Designing a minibinder against a Lactobacillaceae cell division protein

The binder covers a largely nonpolar surface on a cell division protein from Lactobacillaceae, formed by two helical stretches and the strands and loops beside them. The binder itself has 67 residues in three helices. Every structure and binding outcome here is predicted by computer rather than measured.

Target sequence: MEIVRQGDLIWIDAEPHAGREQGGHNPQKGNIRRPMLVISTSQYYRNTGLIIGMPITHKKYSRIDILIPLEDPKSGINGSVITYQMQNFDFQARHGKIVGKVNHHFIQQILPIAVGAFGIDL

Starting binder sequence: DEERKERIAERGRPLFRFVLGDPAKAAEFEREFRKLLERADSAQLDRIAAKLERYIEEARRGLRRRQ

Folding the sequences together gives this model.
Amino acid sequence: MEIVRQGDLIWIDAEPHAGREQGGHNPQKGNIRRPMLVISTSQYYRNTGLIIGMPITHKKYSRIDILIPLEDPKSGINGSVITYQMQNFDFQARHGKIVGKVNHHFIQQILPIAVGAFGIDL
Amino acid sequence: DEERKERIAERGRPLFRFVLGDPAKAAEFEREFRKLLERADSAQLDRIAAKLERYIEEARRGLRRRQ
Repeated sequence: MEIVRQGDLIWIDAEPHAGREQGGHNPQKGNIRRPMLVISTSQYYRNTGLIIGMPITHKKYSRIDILIPLEDPKSGINGSVITYQMQNFDFQARHGKIVGKVNHHFIQQILPIAVGAFGIDL
Repeated sequence: DEERKERIAERGRPLFRFVLGDPAKAAEFEREFRKLLERADSAQLDRIAAKLERYIEEARRGLRRRQ
């Protein structure tokens, strides 16, 4: 069983974004896979099965002050961390897979910005 | 409404420590969280508090499943 650590880059199932889809009455509803940066620790994961992470997008947005660039050649993940979309997911239930890792300095840059996610309802 | 902001910050402190694992990182996160609370109006404080409680409850459920 893989142990998820702070700074890991993962692929994970995320809920569909489309707001017009009927909720729990769509039995063929597929999961969208998204790359995410994990900001929670291995102790959090070991004790709860959960990870807290932020999605990574290659789409361009006007809010570059909260979209922090990330490149990881090994995993091929390339884009910007959406710091205000902090999400708390069951890693195993959402079929998470670890594909890379960022360094300690990147995490230190991200954590103060991540506080903003509490002020944005996402 | 300084008392309410203080209560919200104190409520989050154990969660930040649990999630981040490192006392220095958790303390830095709390300092930034307090700055967010200082800028929040009453409706924003309600939403922040509700989101914080959701994270706390999710962590508790996760701990119960692991026992």

Each trial makes substitutions in the current lead, initially the starting binder, and is judged against it.

Problem 1. Judge the variant with F18M, F29L, E32D and L52K: does predicted binding drop?

Solution. Yes, it drops sharply, and no reliable bound pose remains. In the lead, binder Phe18 lies against target Tyr44, Asn47 and Thr48, Phe29 and Glu32 share target Val115, and Leu52 meets target Phe118. Removing two rings and putting a charge beside Phe118 could each be costly, but their effects cannot be separated.

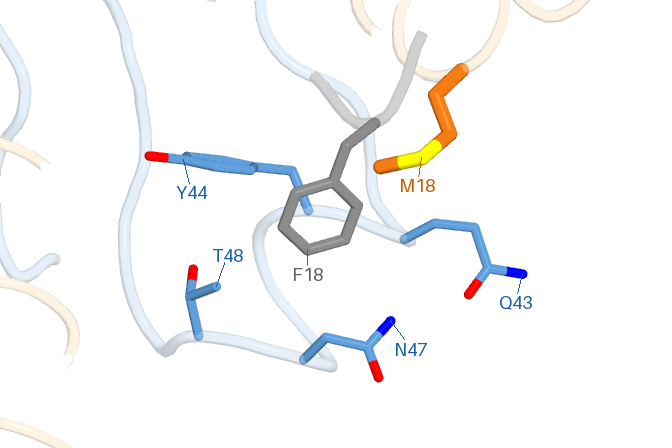
F18M laid onto the earlier pose near target Tyr44, Asn47 and Thr48, with the old side chain gray, the new one orange and target residues blue. Throughout, dashed lines are the polar contacts of just the one model drawn; a bond that most other predictions lack is treated as absent in the text.

Problem 2. Would I regret ordering L15F with Y55F, going by the prediction?

Solution. No, predicted binding improves, and this becomes the current lead. In the first helix, Phe15 reaches target Ile52, whereas Leu15 has no steady contact. In the third, Phe55 gives up the tyrosine's hydrogen bond to the target Met86 backbone but still rests on Ile52 and Met86. Binder Phe16 also gains target Phe118. Nonpolar rings seem to suit this greasy patch.

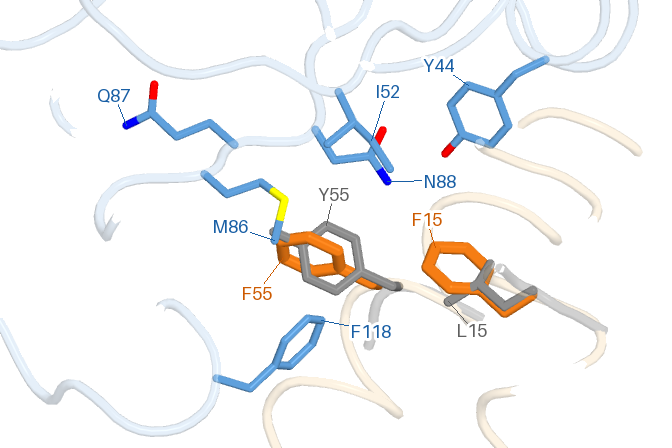
L15F and Y55F near target Tyr44, Ile52, Met86 and Phe118.

Problem 3. What is the expected binding outcome of F16W with E58Y?

Solution. Probably much weaker binding. Trp16 keeps the contact with target Phe118. Tyr58 trades the glutamate's hydrogen bond to target Asn88 for packing against Leu50, Asn88 and Phe89. The lost bond or the added bulk may outweigh the extra contacts.

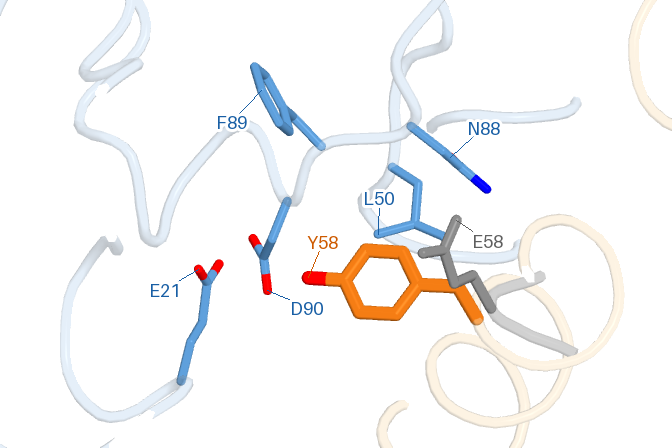
E58Y near target Leu50, Asn88 and Phe89.

Problem 4. Does R66V represent an improvement in predicted binding?

Solution. No, it is about the same, so the lead stays. At the end of the third helix, valine leans on target Asn47 and Thr48 as arginine does, suggesting that the positive charge adds little.

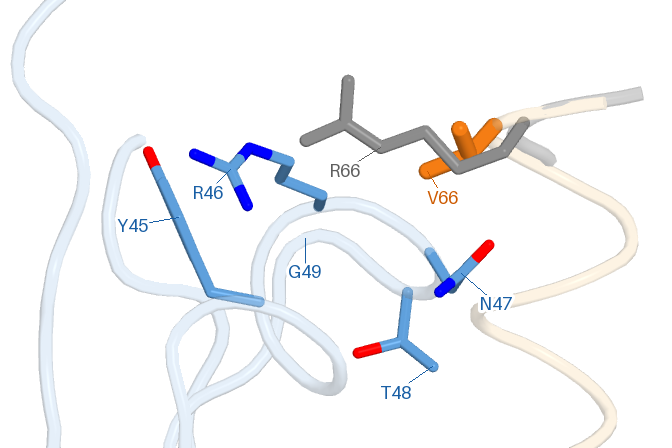
R66V near target Arg46, Asn47 and Thr48.

Problem 5. In brief, what is the expected effect of F18L with E58N?

Solution. They are expected to diminish binding. Leu18 keeps target Tyr44 but loses Asn47 and Thr48. Asn58 only grazes target Leu50 and Asn88, without the hydrogen bond. Both side chains may simply be too short.

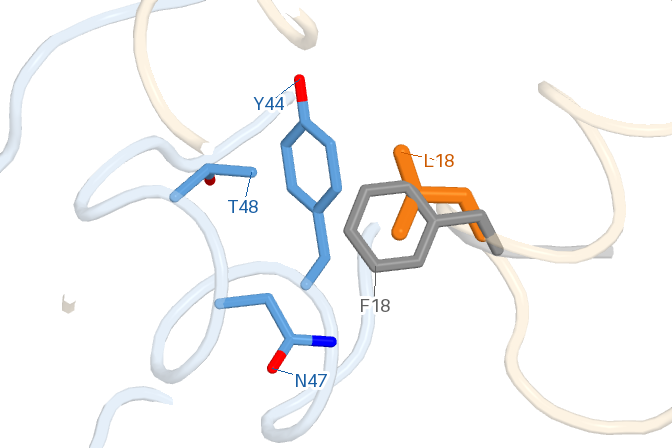
F18L near target Tyr44, Asn47 and Thr48.

Problem 6. Judge F18Y: does modelled binding drop?

Solution. Yes, steeply. Tyr18 keeps target Tyr44 and hydrogen-bonds to Asn47, but loses the phenylalanine's packing against Asn47 and Thr48. As this is the only substitution, the site appears to prefer a snug, unsubstituted ring to an extra hydrogen bond.

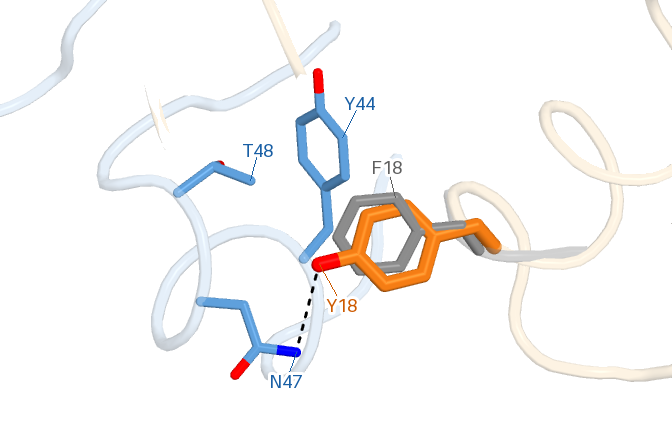
F18Y near target Tyr44, Asn47 and Thr48.

Problem 7. Is L52W with G62T an order I would regret?

Solution. Probably; predicted binding is far worse, with no dependable pose. In the lead, binder Leu52 touches target Phe118 and Gly62 skims target Asn47 and Thr48. Both replacements are larger, so crowding is plausible at either site.

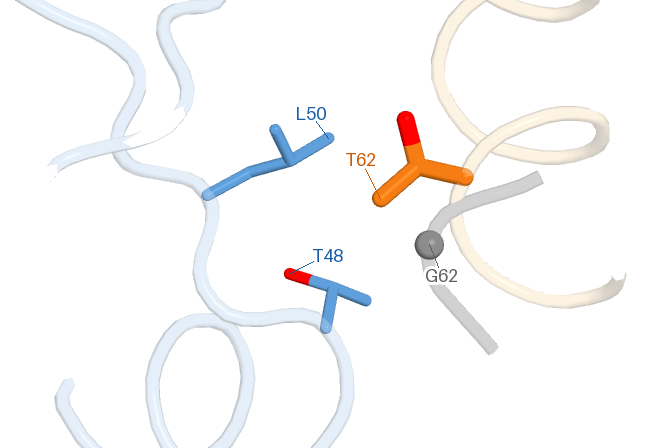
G62T near target Thr48 and Leu50.

Problem 8. What binding outcome is expected from F16Y with E32M?

Solution. Probably a large loss, and the model cannot place the binder with confidence. The lead's Phe16 meets target Phe118, where a hydroxyl may be unwelcome. Its Glu32 lies on target Pro112 and Val115, which might seem to suit methionine, so those contacts do not settle the cause.

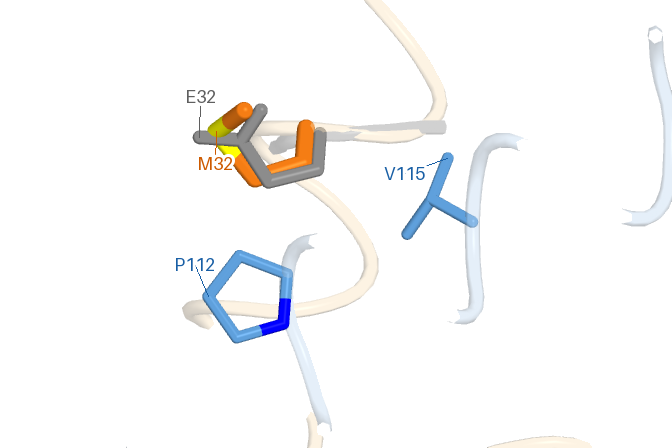
E32M near target Pro112 and Val115.

Problem 9. Do F29I, K51V, L52Q and R65K together improve predicted binding?

Solution. No, they bring a severe regression and an uncertain pose. The lead's Phe29, Lys51 and Leu52 all surround target Phe118, and Lys51 hydrogen-bonds to the target Ala117 backbone, which valine's side chain cannot do. Disturbing that cluster seems likelier to matter than replacing Arg65, which hardly reaches target Asp90.

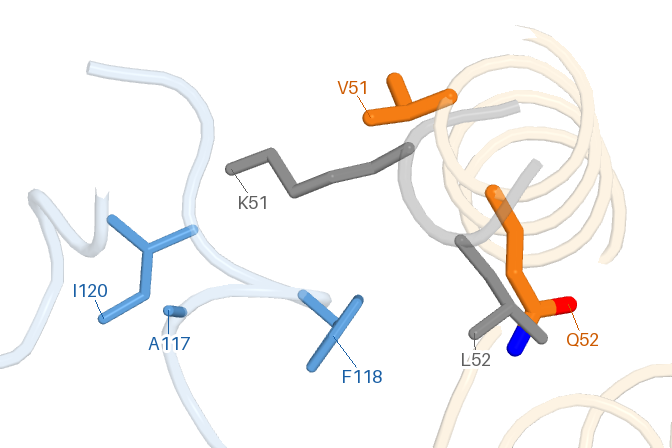
K51V and L52Q laid onto the earlier pose near target Ala117, Phe118 and Ile120.

Problem 10. Briefly, how are L52M and A59V expected to affect binding?

Solution. They are expected to diminish it greatly, leaving no convincing pose. Binder Ala59 sits against target Tyr44, where branched valine may not fit. Methionine is a mild replacement for Leu52 beside target Phe118, but it cannot be cleared of blame.

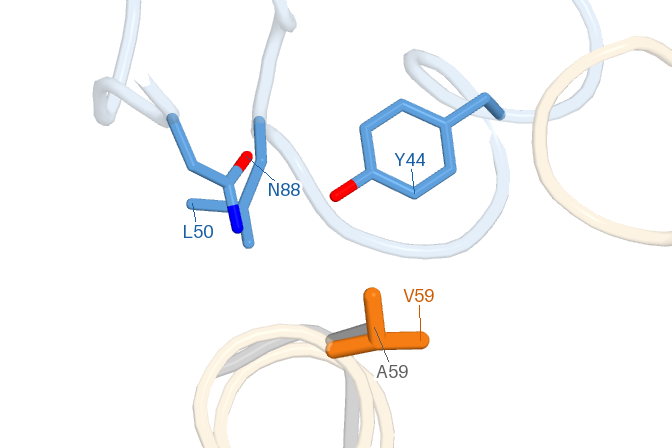
A59V near target Tyr44, Leu50 and Asn88.

Problem 11. Judge L63Q: does computed binding drop?

Solution. No, it climbs, and Gln63 enters the current lead. Glutamine only brushes target Asn47 and Thr48, where leucine packs. Elsewhere, binder Arg47 gains a salt bridge to target Asp121 and Leu36 gains target Val115, while binder Phe15 and Phe16 lose packing. A small shift of the whole binder may be responsible, since the local contacts do not explain the gain.

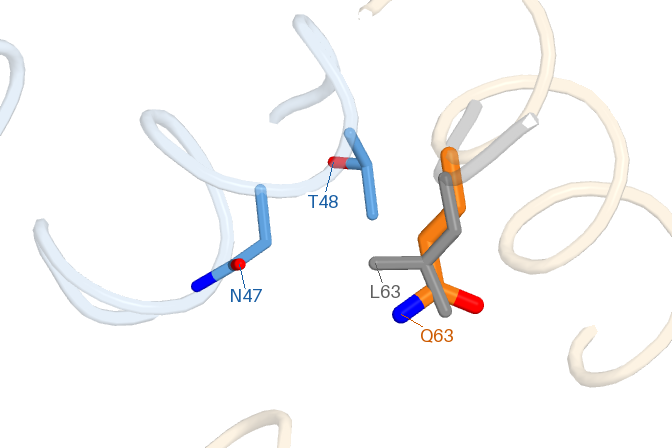
L63Q near target Asn47 and Thr48.

Problem 12. Would I regret ordering L20N with E32I?

Solution. Probably; predicted binding falls a long way and the pose becomes unreliable. Asparagine makes the Leu20 contact with target Leu111 polar. Isoleucine, replacing Glu32 beside target Pro112 and Val115, may be too rigid and branched. Either could be at fault.

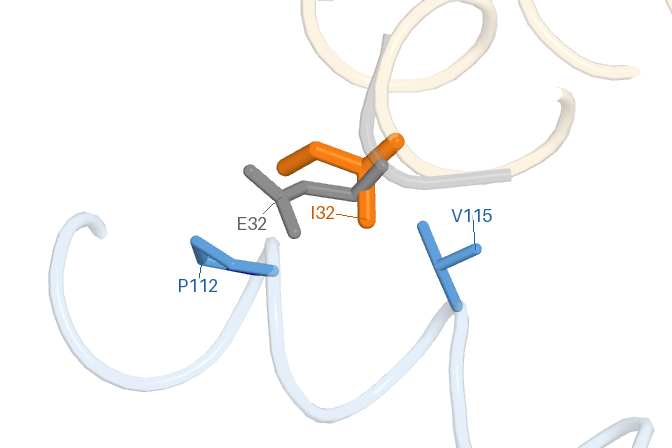
E32I near target Pro112 and Val115.

Problem 13. What is the expected binding outcome of L20H with R66A?

Solution. Probably much poorer binding, without a settled pose. Histidine puts a polar ring where Leu20 meets target Leu111, and alanine trims the side chain lying on target Asn47 and Thr48. Since position 66 tolerates valine, suspicion leans toward position 20.

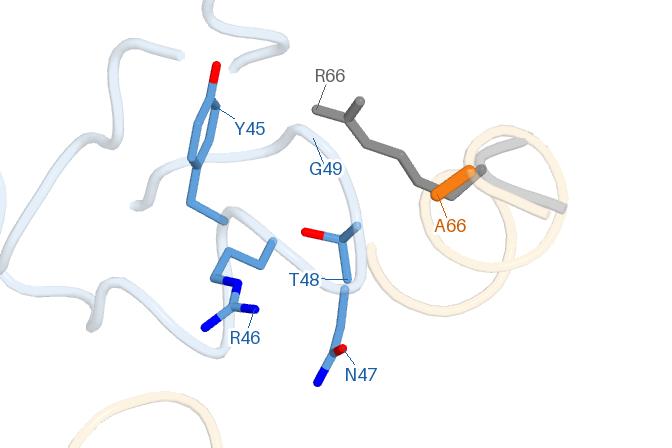
R66A near target Arg46, Asn47 and Thr48.

Problem 14. Does the variant with F18Y, F29V, L36F and F55H improve predicted binding?

Solution. No, it is a major regression with no trustworthy pose. F18Y is already unfavorable alone. The other three alter the size or polarity of side chains around target Phe118, and His55 also brings polar atoms to a site bordered by target Ile52 and Met86.

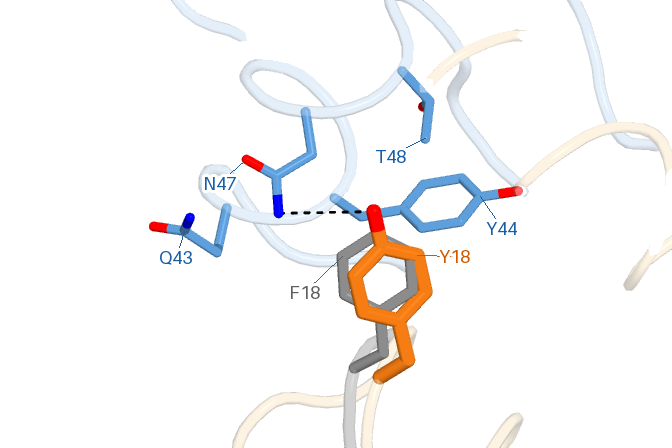
F18Y near target Tyr44, Asn47 and Thr48.

Problem 15. In short, what effect is expected from V19F, L20F, K25E and A59S?

Solution. Binding is expected to fall heavily, and the pose is in doubt. The lead's Val19 nestles among target Ser40, Tyr44 and Ile52 while its backbone hydrogen-bonds to Thr41, an arrangement a large ring could disrupt. The other substitutions add bulk at target Leu111, reverse the charge near Gln6 and place a hydroxyl by Tyr44.

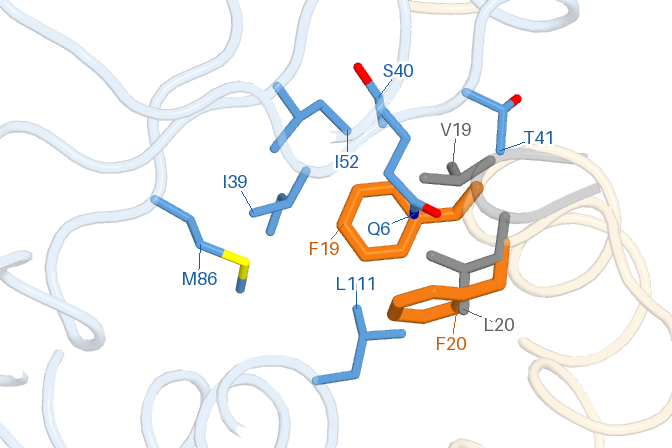
V19F and L20F near target Ser40, Thr41, Ile52 and Leu111.

Problem 16. Judge D1L: does predicted binding drop?

Solution. No, it holds about steady, and the lead stays. Neither residue at the binder's free end contacts the target consistently, which probably explains the indifference.

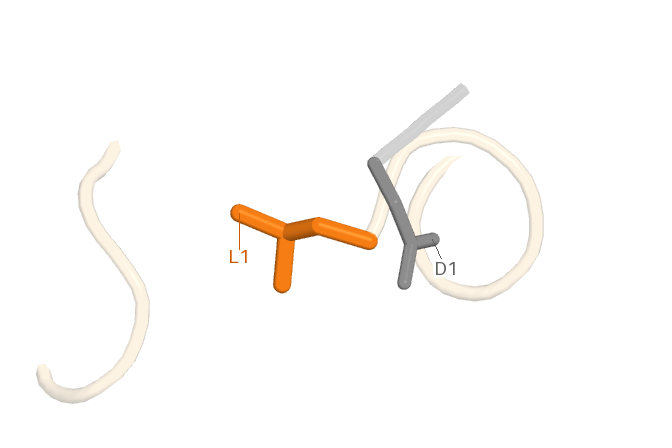
D1L, with no target residue close enough to be drawn.

Problem 17. Is F15L something I would regret ordering?

Solution. Probably; predicted binding gets worse. Phe15 only lightly touches target Tyr44 and Ile52 in this lead, but leucine makes no steady contact at all. A new salt bridge from binder Arg65 to target Asp90 does not compensate. This reversal suggests that Phe15 contributes to the gain in trial 2.

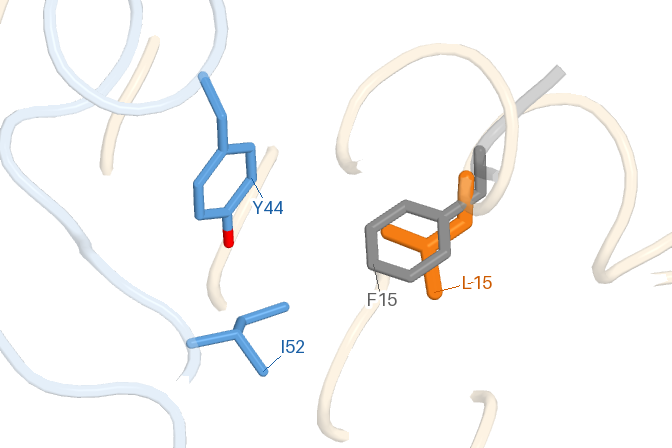
F15L near target Tyr44 and Ile52.

Problem 18. What is the expected binding outcome of K25Q, E28L, F29M and Q63L?

Solution. Probably improved binding, and all four pass into the current lead. In the second helix, Gln25 keeps the hydrogen bond to target Gln6 and the contact with Leu111. Met29 retains target Leu111 and Val115 and exchanges Phe118 for Pro112, perhaps because a flexible chain follows the target helix well. Leu28 has no steady contact. Leu63 again packs against target Asn47 and Thr48, and binder Phe15 regains target Ile52, though the salt bridge to target Asp121 disappears. No single substitution can claim the gain.

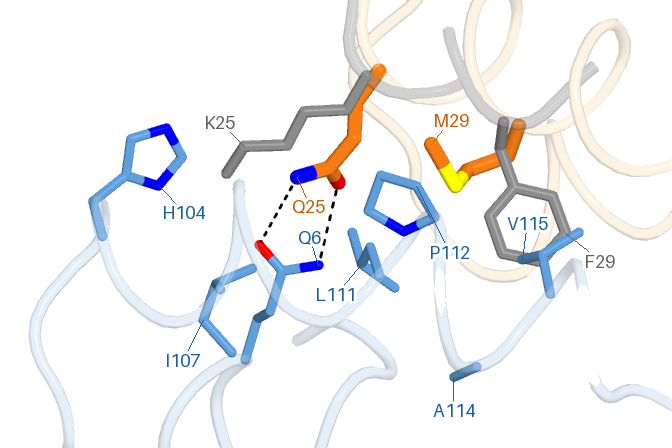
F29M and K25Q near target Gln6, Leu111, Pro112 and Val115.

Problem 19. Does R47Y with K51A represent an improvement in predicted binding?

Solution. No, a large regression. Tyr47 leaves target Asp121 for Phe118, Gly119 and Leu122. Ala51 still touches target Phe118 but loses the lysine's hydrogen bond, which in this lead goes to the target Met86 backbone. Binder Phe15 and Leu20 also lose their packing. The two long, basic side chains may help hold the binder in position.

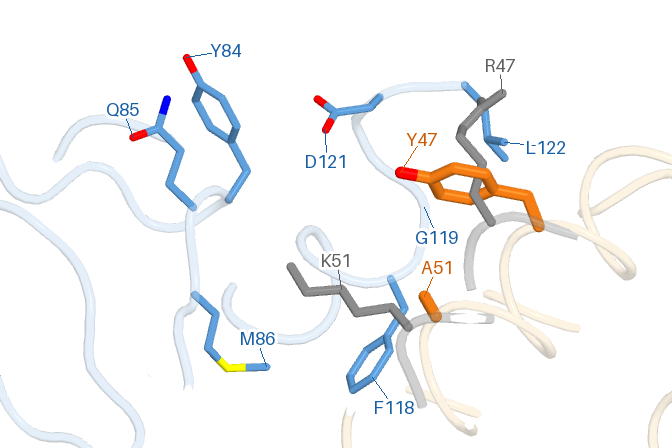
R47Y and K51A near target Met86, Phe118, Asp121 and Leu122.

The best design overall is the lead from trial 18, predicted to bind far better than the start, with a confidently modelled interface. It carries L15F, K25Q, E28L, F29M and Y55F.

Final binder sequence: DEERKERIAERGRPFFRFVLGDPAQAALMEREFRKLLERADSAQLDRIAAKLERFIEEARRGLRRRQ

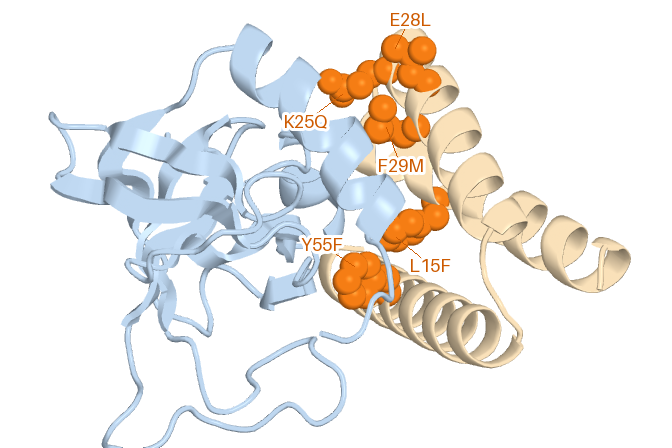
The final complex, with the target pale blue, the binder pale orange and side chains that differ from the start as orange spheres.

The predictions favor closely fitted nonpolar side chains at the center of this surface. Around target Tyr44 and Ile52, that means binder Phe15, Phe18 and Phe55, with compact Val19 and Ala59, and the Val19 backbone bonded to target Thr41. Single substitutions directly support phenylalanine at positions 15 and 18. Target Phe118 is enclosed by binder Phe33, Leu36, Ile48, Leu52 and Phe55, while binder Phe16, Leu20, Met29 and Glu32 cover the helix bearing target Leu111 and Val115.

At the rim, the predictions favor polar side chains long enough to reach a partner: binder Gln25 to target Gln6, Lys51 to the target Met86 backbone and Glu58 to target Asn88. Binder positions 1 and 66 appear more forgiving. The predictions argue against a hydroxyl on the ring at position 18 and, less firmly because those changes come in groups, against replacing Leu20, Glu32 or Leu52 or enlarging positions 19, 59 and 62. Extra contacts alone do not ensure better predicted binding.